Scientist: The target is a bacterial methylated-DNA--[protein]-cysteine S-methyltransferase: MAITQKDGIGYEGPVLFAFDGAELCFLGLTDQQADLQKHFPQSALAPATNVQLKAAKNWLLTGEDAPAMTLYGTAFQQKVWKELLKIPCGKTVTYQYVAEKIGKPKAVRAVGSAVGKNPLSVFVPCHRVVHTSGGKVNYGWGAEIKLQLLTFESLL

The starting design is a 67-residue minibinder: MPFVVYLRKKGGKLYVVLRRGDKVLLELVVDSDDISADEVKRVMRSILERLGYSPSDLFFFFDDDDD

Backbone model:
């Protein structure tokens, strides 16, 4: 199912949600169930209820009433993702900045890997981490979607 | 005041800077195999149009610095 948003996010394509009980644990900018399986290959996640889907879609449209969420990941991944949550809309930071902020300035490659494994796209704003010179540039949903998100946010 | 996008392709990278006047709104590097300069232009035009800007509000400068 595609979510179209004028005031929410710069991306207008399909969005896939998965819940563990009442808590959102996956948000992908995709309509492919295989992308969910890549993040949770051994998980028996239940399909979202109509109530859960409506709430999550409304949050993407309005920014209000975010569902309860859980971030499944290693301690290192969670440390990275917690730092990403501090990046405001309309701002970007570098991968080196994130490595420095978590006290591991030499771990830029490992930070990049953790950023790319973010299970909750948009909520954890991994798209806001960039290179401004050199480096390998990736986004889990591709450069076009990353640019859509960032360009939209820069104009708000 | 118009938006200006500077695009520079060098060494398999595409350097992207979006400005309005003297303010840098967005600056990043992407792999040119992942997205082309034409695709960047299309995305930025589409986003500005969606936000109510006209095509005349947006200018692109492209520098292909590969020999």
């Amino acid at each position: 199912m595609a979510i179209t948003q004028k005031d929410g996010i710069g991306y207008e394509g399909p969005v896939l949600f998965a819940f563990d009980g009442a808590e959102l644990c996956f948000l992908g900018l995709t309509d492919q169930q295989a992308d969910l399986q890549k993040h949770f290959p051994q998980s028996a996640l239940a399909p979202a209820t109509n109530v859960q889907l409506k709430a999550a879609k409304n949050w993407l449209l309005t920014g209000e009433d975010a569902p309860a969420m859980t971030l499944y990941g290693t301690a290192f991944q969670q440390k990275v993702w917690k730092e990403l949550l501090k990046i405001p809309c309309g701002k970007t930071v570098t991968y080196q900045y994130v490595a420095e902020k978590i006290g591991k300035p030499k771990a830029v490659r490992a930070v990049g890997s953790a950023v790319g494994k973010n299970p909750l796209s948009v909520f954890v704003p991994c798209h806001r981490v960039v290179h401004t010179s050199g480096g390998k540039v990736n986004y889990g949903w591709g450069a076009e979607i990353k640019l859509q998100l960032l360009t939209f946010e820069s104009l708000l | 005041m118009p938006f200006v996008v500077y695009l520079r392709k060098k060494g398999g990278k595409l350097y992207v800077v979006l400005r309005r006047g003297d303010k840098v709104l967005l600056e990043l590097v992407v792999d040119s195999d992942d997205i082309s300069a034409d695709e960047v232009k299309r995305v930025m035009r589409s986003i500005l149009e969606r936000l109510g800007y006209s095509p005349s509000d947006l200018f692109f400068f492209f520098d292909d610095d590969d020999d």

Where do they meet?

Colleague: The binder's helix lies against the target helix spanning Ala143 to Leu155, and reaches the target loop around Gly10. The binder's third strand runs beside another target loop, Val130 to Gly135. All structures here are modeled, and every statement about binding is a prediction from them, not a measurement.

Scientist: The start is our reference. What do the swaps L26F, I35V and M44F do?

Colleague: Predicted affinity is lower. Phe26 extends beyond target Leu150 to Leu147, Thr151 and Ser154, Phe44 firms up a faint contact with the same helix, and Val35 keeps its partners. However, binder Val29 loses its backbone hydrogen bond with target His131, and binder Lys13 its bond to target Gly135. Those losses may outweigh the added packing.

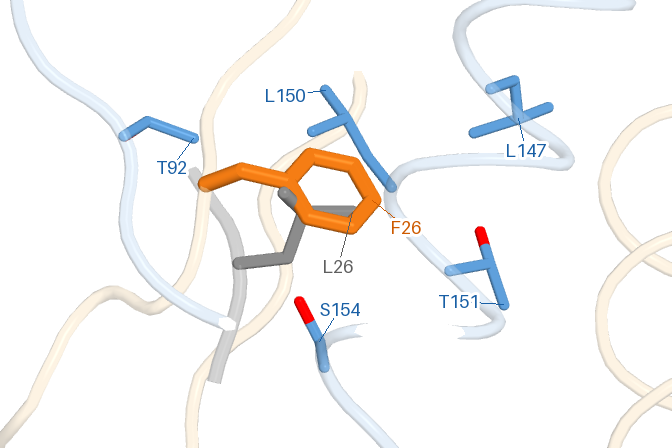
L26F near target Leu147, Leu150, Thr151 and Ser154, with the old side chain gray, the new one orange and target residues blue. The close-ups each come from a single predicted structure, whose polar contacts are dashed; the description keeps to bonds found in a majority of the models.

Scientist: What about V43Q, R50H and L51M?

Colleague: Predicted affinity is much lower, with no reliable placement of the binder. In the reference, Val43 and Leu51 cover hydrophobic parts of the target helix, and Arg50 forms a salt bridge with target Glu12. Histidine is shorter and mostly uncharged, so it probably cannot maintain that pairing.

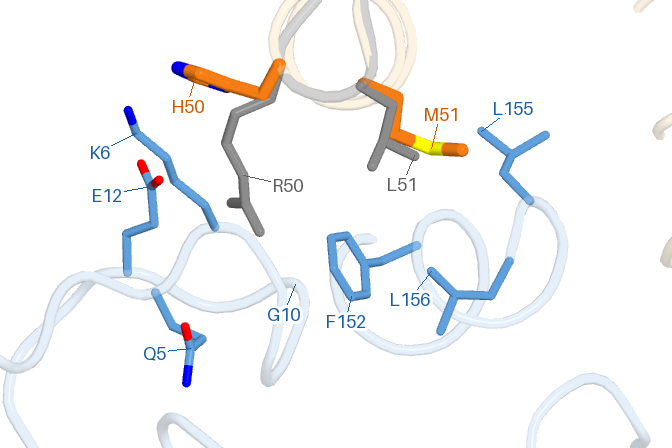
R50H and L51M, overlaid on the reference pose, near target Glu12, Phe152 and Leu155.

Scientist: And L25F, E27D and I47V?

Colleague: This candidate has lower predicted affinity. Phe25 settles against target Ser154 and Leu155, but the shorter Asp27 lets go of Thr132, and Val47 trades Gly10 for Gln148. The hydrogen bonds to target His131 and Gly135 disappear too, suggesting a loosened hold on that loop.

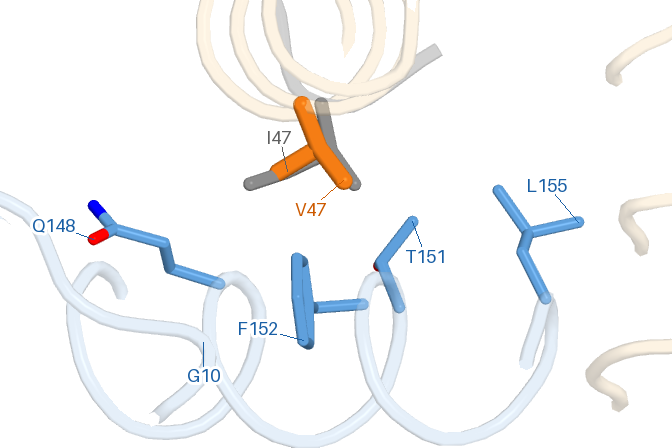
I47V among target Gly10, Gln148, Thr151 and Phe152.

Scientist: How do V29S, D31I and V43Y fare?

Colleague: Predicted affinity falls sharply, and the binding mode is uncertain. Val29 normally rests on target His131, Thr132 and Val137; serine offers less surface and favors strands less. Tyrosine may be too bulky for Val43's place against the target helix. Asp31 has little contact to lose.

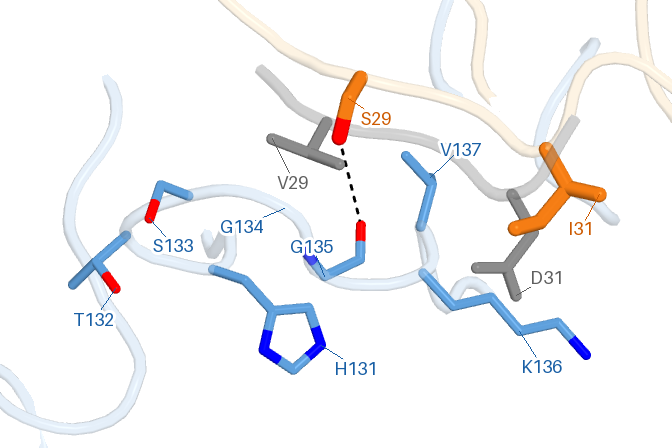
V29S and D31I beside the target stretch from His131 to Val137.

Scientist: Take Y15L, E27D and I35L.

Colleague: Predicted affinity comes out lower. Leu35 adds target Leu147 to its contacts with Ala143 and Glu144, but Leu15 and Asp27 make no lasting contact. Both candidates with E27D lose the bonds to target His131 and Gly135, so the longer glutamate may help seat the strand.

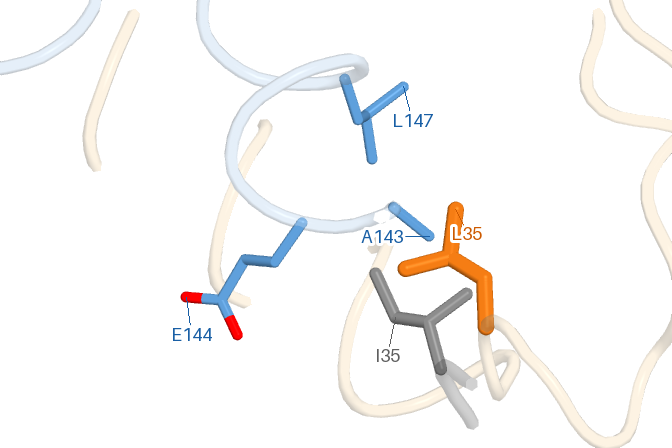
I35L beside target Ala143, Glu144 and Leu147.

Scientist: What happens with K13E, L18F and I35L?

Colleague: Predicted affinity is higher, and this becomes the reference. Glu13 keeps the hydrogen bond to the backbone of target Gly135 and also touches Gly134. Where Leu18 only grazes the target helix, the larger Phe18 meets its Leu155. Leu35 again reaches target Leu147. Extra hydrophobic coverage with the loop bonds intact is a plausible explanation, though no swap is tested alone.

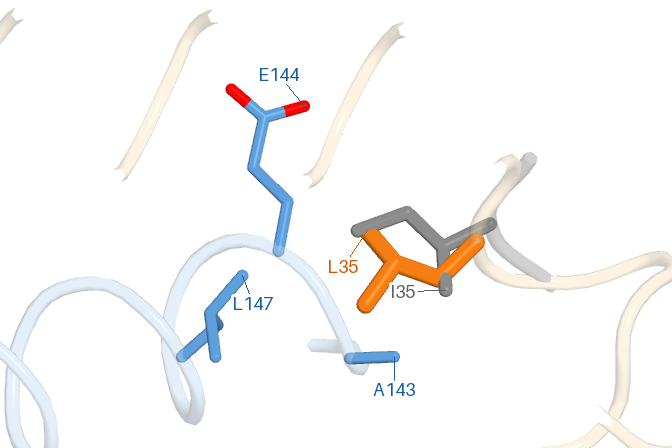
I35L with target Ala143, Glu144 and Leu147.

Scientist: From there, F18E, V30K and R50V?

Colleague: Much lower predicted affinity, without a trustworthy pose. Glu18 puts a charge where phenylalanine covers target Leu155. Valine cannot reproduce Arg50's salt bridge or its hydrogen bonds to the backbone of target Ile9 and Gly10. Val30 is only lightly engaged in this reference.

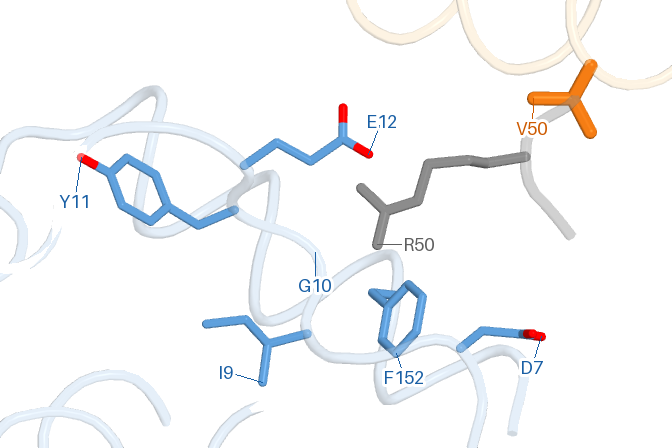
R50V, overlaid on the reference pose, near target Ile9, Gly10 and Glu12.

Scientist: How about V16I, V40A and M44F?

Colleague: Predicted affinity is higher, so all three carry forward into a new reference. Ile16 reaches target Leu147, which Val16 does not steadily touch, and Phe44 lies against Leu147 and Thr151, which methionine only brushes. Ala40 withdraws from Leu147, perhaps making room for the ring. The gain comes despite losing the salt bridge between binder Arg42 and target Glu144. M44F also appears in the first candidate, so its value may depend on its neighbors.

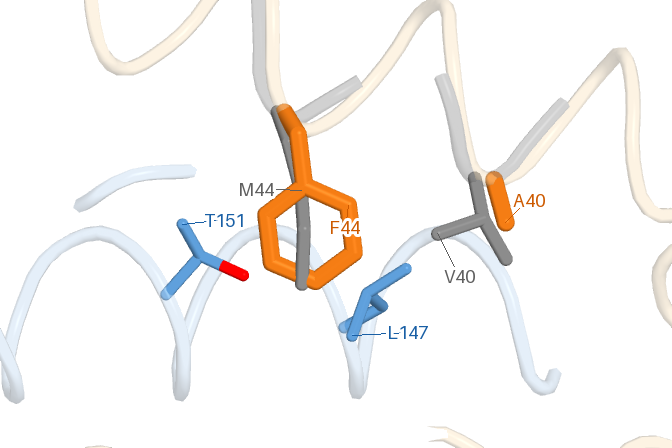
M44F and V40A beside target Leu147 and Thr151.

Scientist: What of I16Y, L26Q and L51Y?

Colleague: Predicted affinity is far lower, and no dependable complex emerges. The original residues touch hydrophobic target side chains: Ile16 meets Leu147, Leu26 meets Leu150, and Leu51 meets Phe152 and Leu155. Each swap introduces a polar group, which is likely costly to bury.

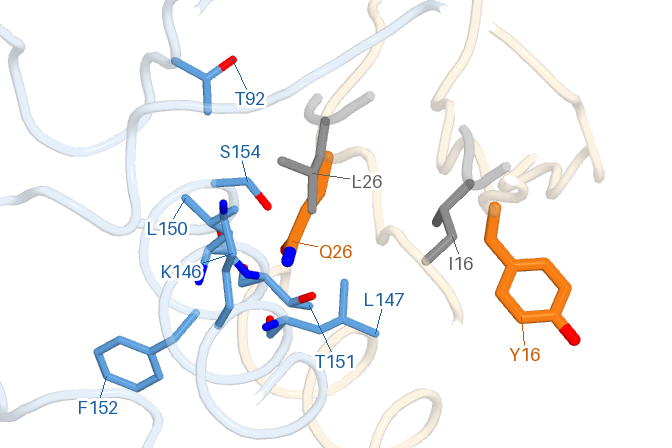
I16Y and L26Q, overlaid on the reference pose, near target Leu147 and Leu150.

Scientist: Suppose I16Y comes with E27G and A40Y.

Colleague: Again predicted affinity is much lower, with the pose unresolved. Two tyrosines could crowd the space around target Leu147, where Ile16 and Ala40 sit. Glycine removes the side chain touching target Thr132 and may make the strand floppier.

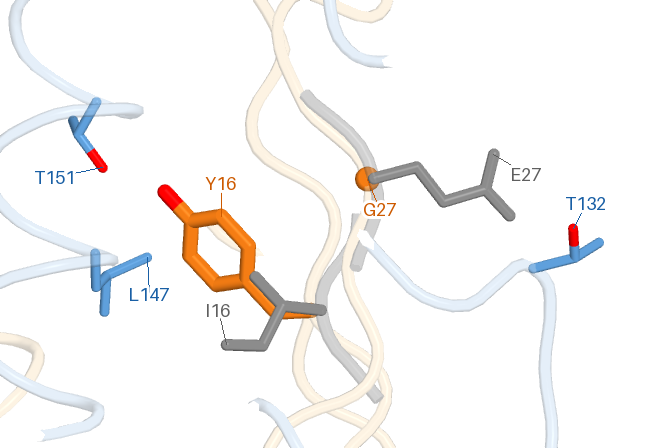
I16Y and E27G near target Thr132, Leu147 and Thr151.

Scientist: And E13F, V30S and L35Q?

Colleague: They give much lower predicted affinity and no clear docking. Val30 and Leu35 both contact target Ala143, with Leu35 also covering Leu147, so polar replacements probably weaken this patch. Whether Phe13 could keep the bond to target Gly135 is unknown.

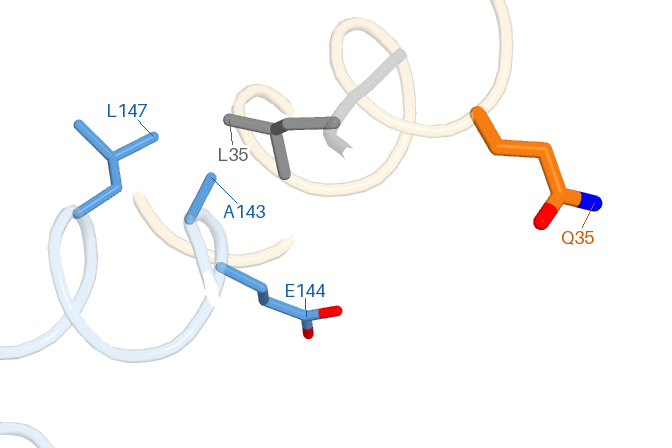
L35Q, overlaid on the reference pose, beside target Ala143, Glu144 and Leu147.

Scientist: Where do F18E, D34N and R50Q lead?

Colleague: To far lower predicted affinity and an undetermined pose. Asn34 is a mild change next to target Ala143, but Glu18 again removes the ring from Leu155. Gln50 can donate hydrogen bonds, yet lacks arginine's reach and its charge for target Glu12.

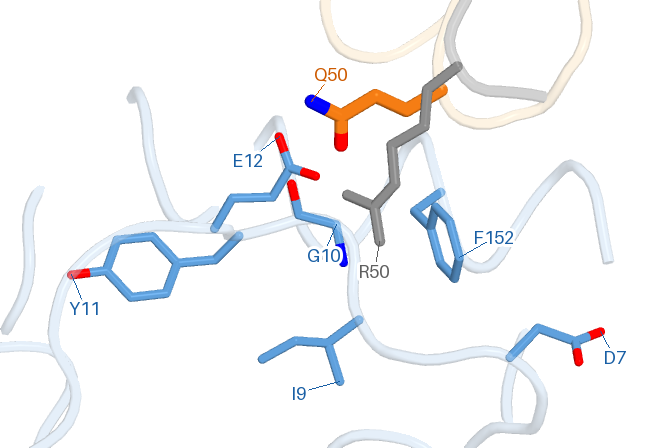
R50Q, overlaid on the reference pose, near target Gly10, Glu12 and Phe152.

Scientist: What about V30I, D31N and R50A?

Colleague: Predicted affinity drops steeply, and the binder cannot be placed with confidence. The first two swaps are conservative, near target Ala143 and Asn138. Alanine removes the whole group Arg50 uses for polar contacts, making it the likeliest cause.

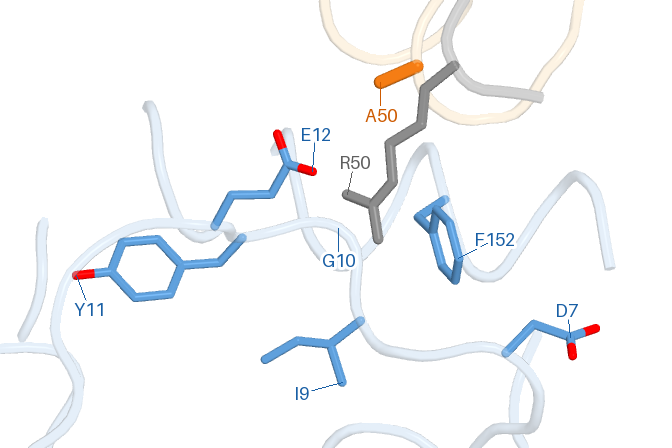
R50A, overlaid on the reference pose, near target Ile9, Gly10 and Glu12.

Scientist: Consider E13R, L26F and L51F.

Colleague: Predicted affinity is essentially unchanged, so the reference stays. Arg13 still bonds to target Gly135, as lysine and glutamate do, suggesting charge matters little there. Phe26 spreads along the target helix, and Phe51 adds target Leu156 to Phe152 and Leu155. The contacts do not explain why this broader packing brings no gain.

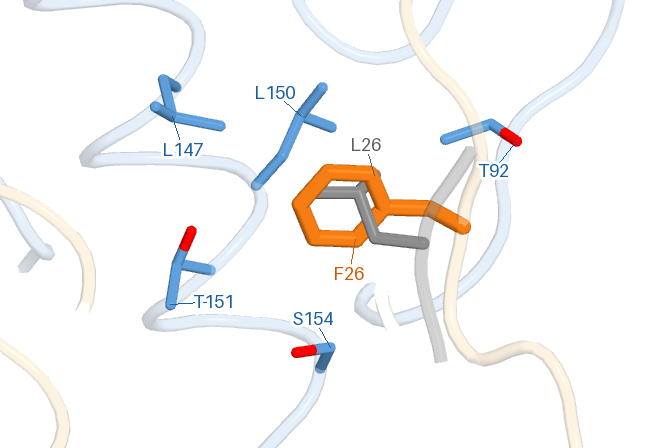
L26F among target Leu147, Leu150, Thr151 and Ser154.

Scientist: And A40Y, V43I and I47Y?

Colleague: Predicted affinity is much lower, with no convincing pose. All three enlarge residues on the binder helix facing the target. Val43 already meets target Glu144, Leu147 and Gln148, and Ile47 fits against Gly10, Thr151 and Phe152, so added bulk may push the helices apart.

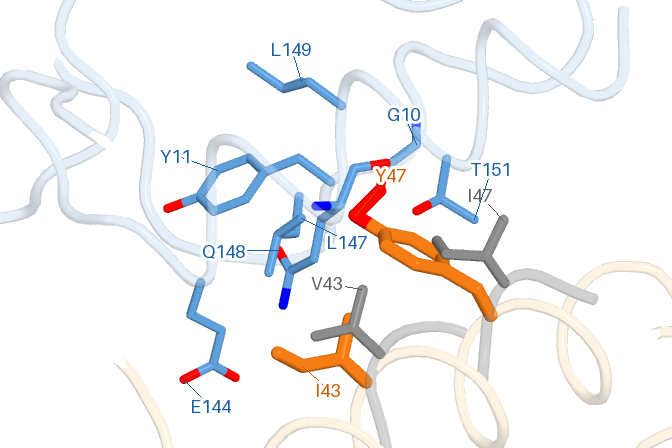
I47Y and V43I near target Gly10, Leu147, Gln148 and Thr151.

Scientist: How does the candidate with L26H, D34T and L35I do?

Colleague: Its predicted affinity is far lower. His26 keeps target Leu150 and gains a hydrogen bond to Thr151, but Thr34 pulls back from Ala143 and Ile35 misses Leu147. The binder also loses its bond to target Gly135 and contacts with Val130 and Thr132. The new hydrogen bond apparently cannot compensate.

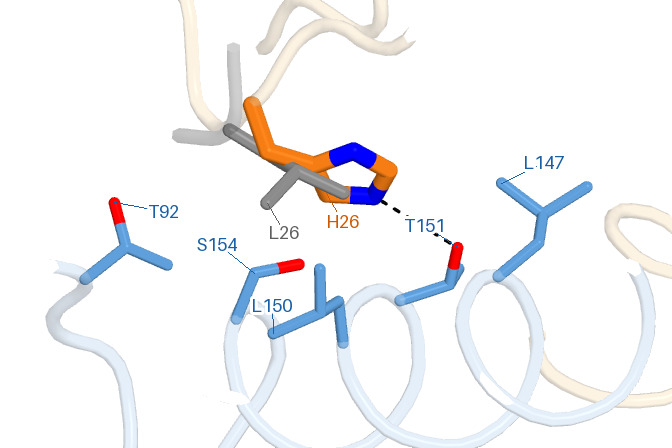
L26H near target Leu150 and Thr151.

Scientist: What do D34E, V43A and F44L do?

Colleague: They leave predicted affinity much lower. Leu44 keeps phenylalanine's partners, but Ala43 retains only target Gln148, and Glu34 just skims Ala143. Binder Glu13 shifts its bond from target Gly135 to Gly134, and Val29 loses its bond to His131. Smaller side chains on the helix may let the binder slip.

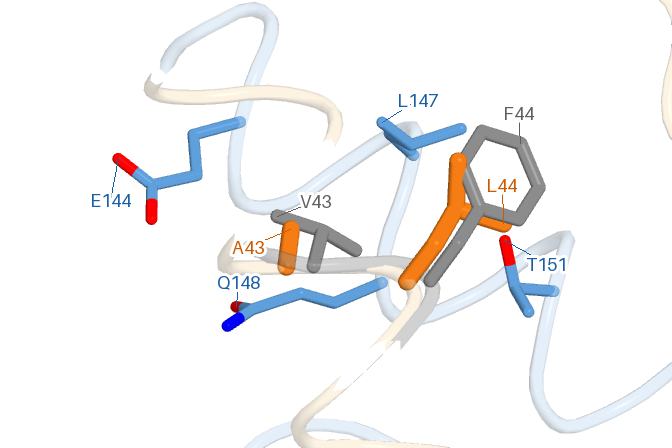
V43A and F44L beside target Glu144, Leu147, Gln148 and Thr151.

Scientist: And F18Y, E27Q and D31E?

Colleague: Predicted affinity is far lower, and the pose is unreliable. Tyr18 adds a hydroxyl near target Leu155, Gln27 removes a charge beside Thr132, and Glu31 lengthens a residue that scarcely meets Asn138. The old contacts do not explain so large a fall from such modest swaps.

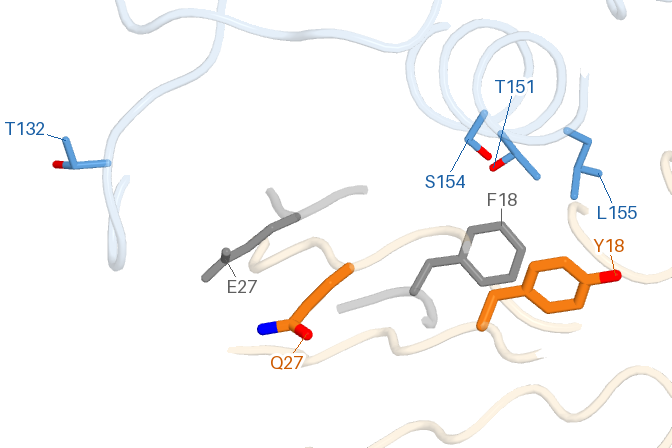
F18Y and E27Q near target Thr132, Ser154 and Leu155.

Scientist: Which design is best overall?

Colleague: The eighth candidate, carrying K13E, V16I, L18F, I35L, V40A and M44F. Its predicted affinity is much higher than the start's, and its interface is modeled with confidence: MPFVVYLRKKGGELYIVFRRGDKVLLELVVDSDDLSADEAKRVFRSILERLGYSPSDLFFFFDDDDD

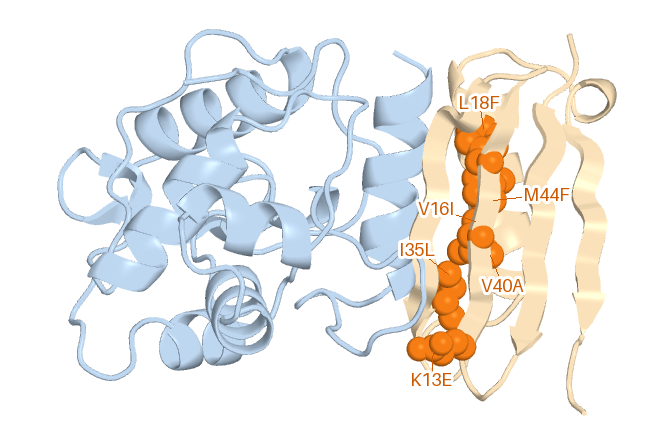
The final complex, with the target pale blue, the binder pale orange and side chains that differ from the start as orange spheres.

Scientist: So what does this target want from a binder?

Colleague: The predictions favor fitted hydrophobic coverage of its helix. Binder Ile16, Leu35, Val43 and Phe44 surround target Leu147, with a small Ala40 alongside. Binder Leu26 covers target Leu150, while Phe18, Ile47 and Leu51 cover the stretch from Thr151 to Leu155. Phenylalanine appears tolerated at binder positions 26 and 51.

They also favor polar anchors on both target loops. Binder Arg50 supplies a long, positive side chain for target Glu12 and the nearby backbone. On the other loop, binder Val29 pairs with the backbone of target His131, Glu27 rests against Thr132, and position 13 bonds to Gly135 with either charge.

Since the swaps come in groups, the cautions are inferences: avoid replacing binder Arg50, Val43 or Glu27, putting polar groups on the hydrophobic face, or crowding positions 16, 40 and 47 with tyrosine. Added packing is favored only where the loop contacts survive.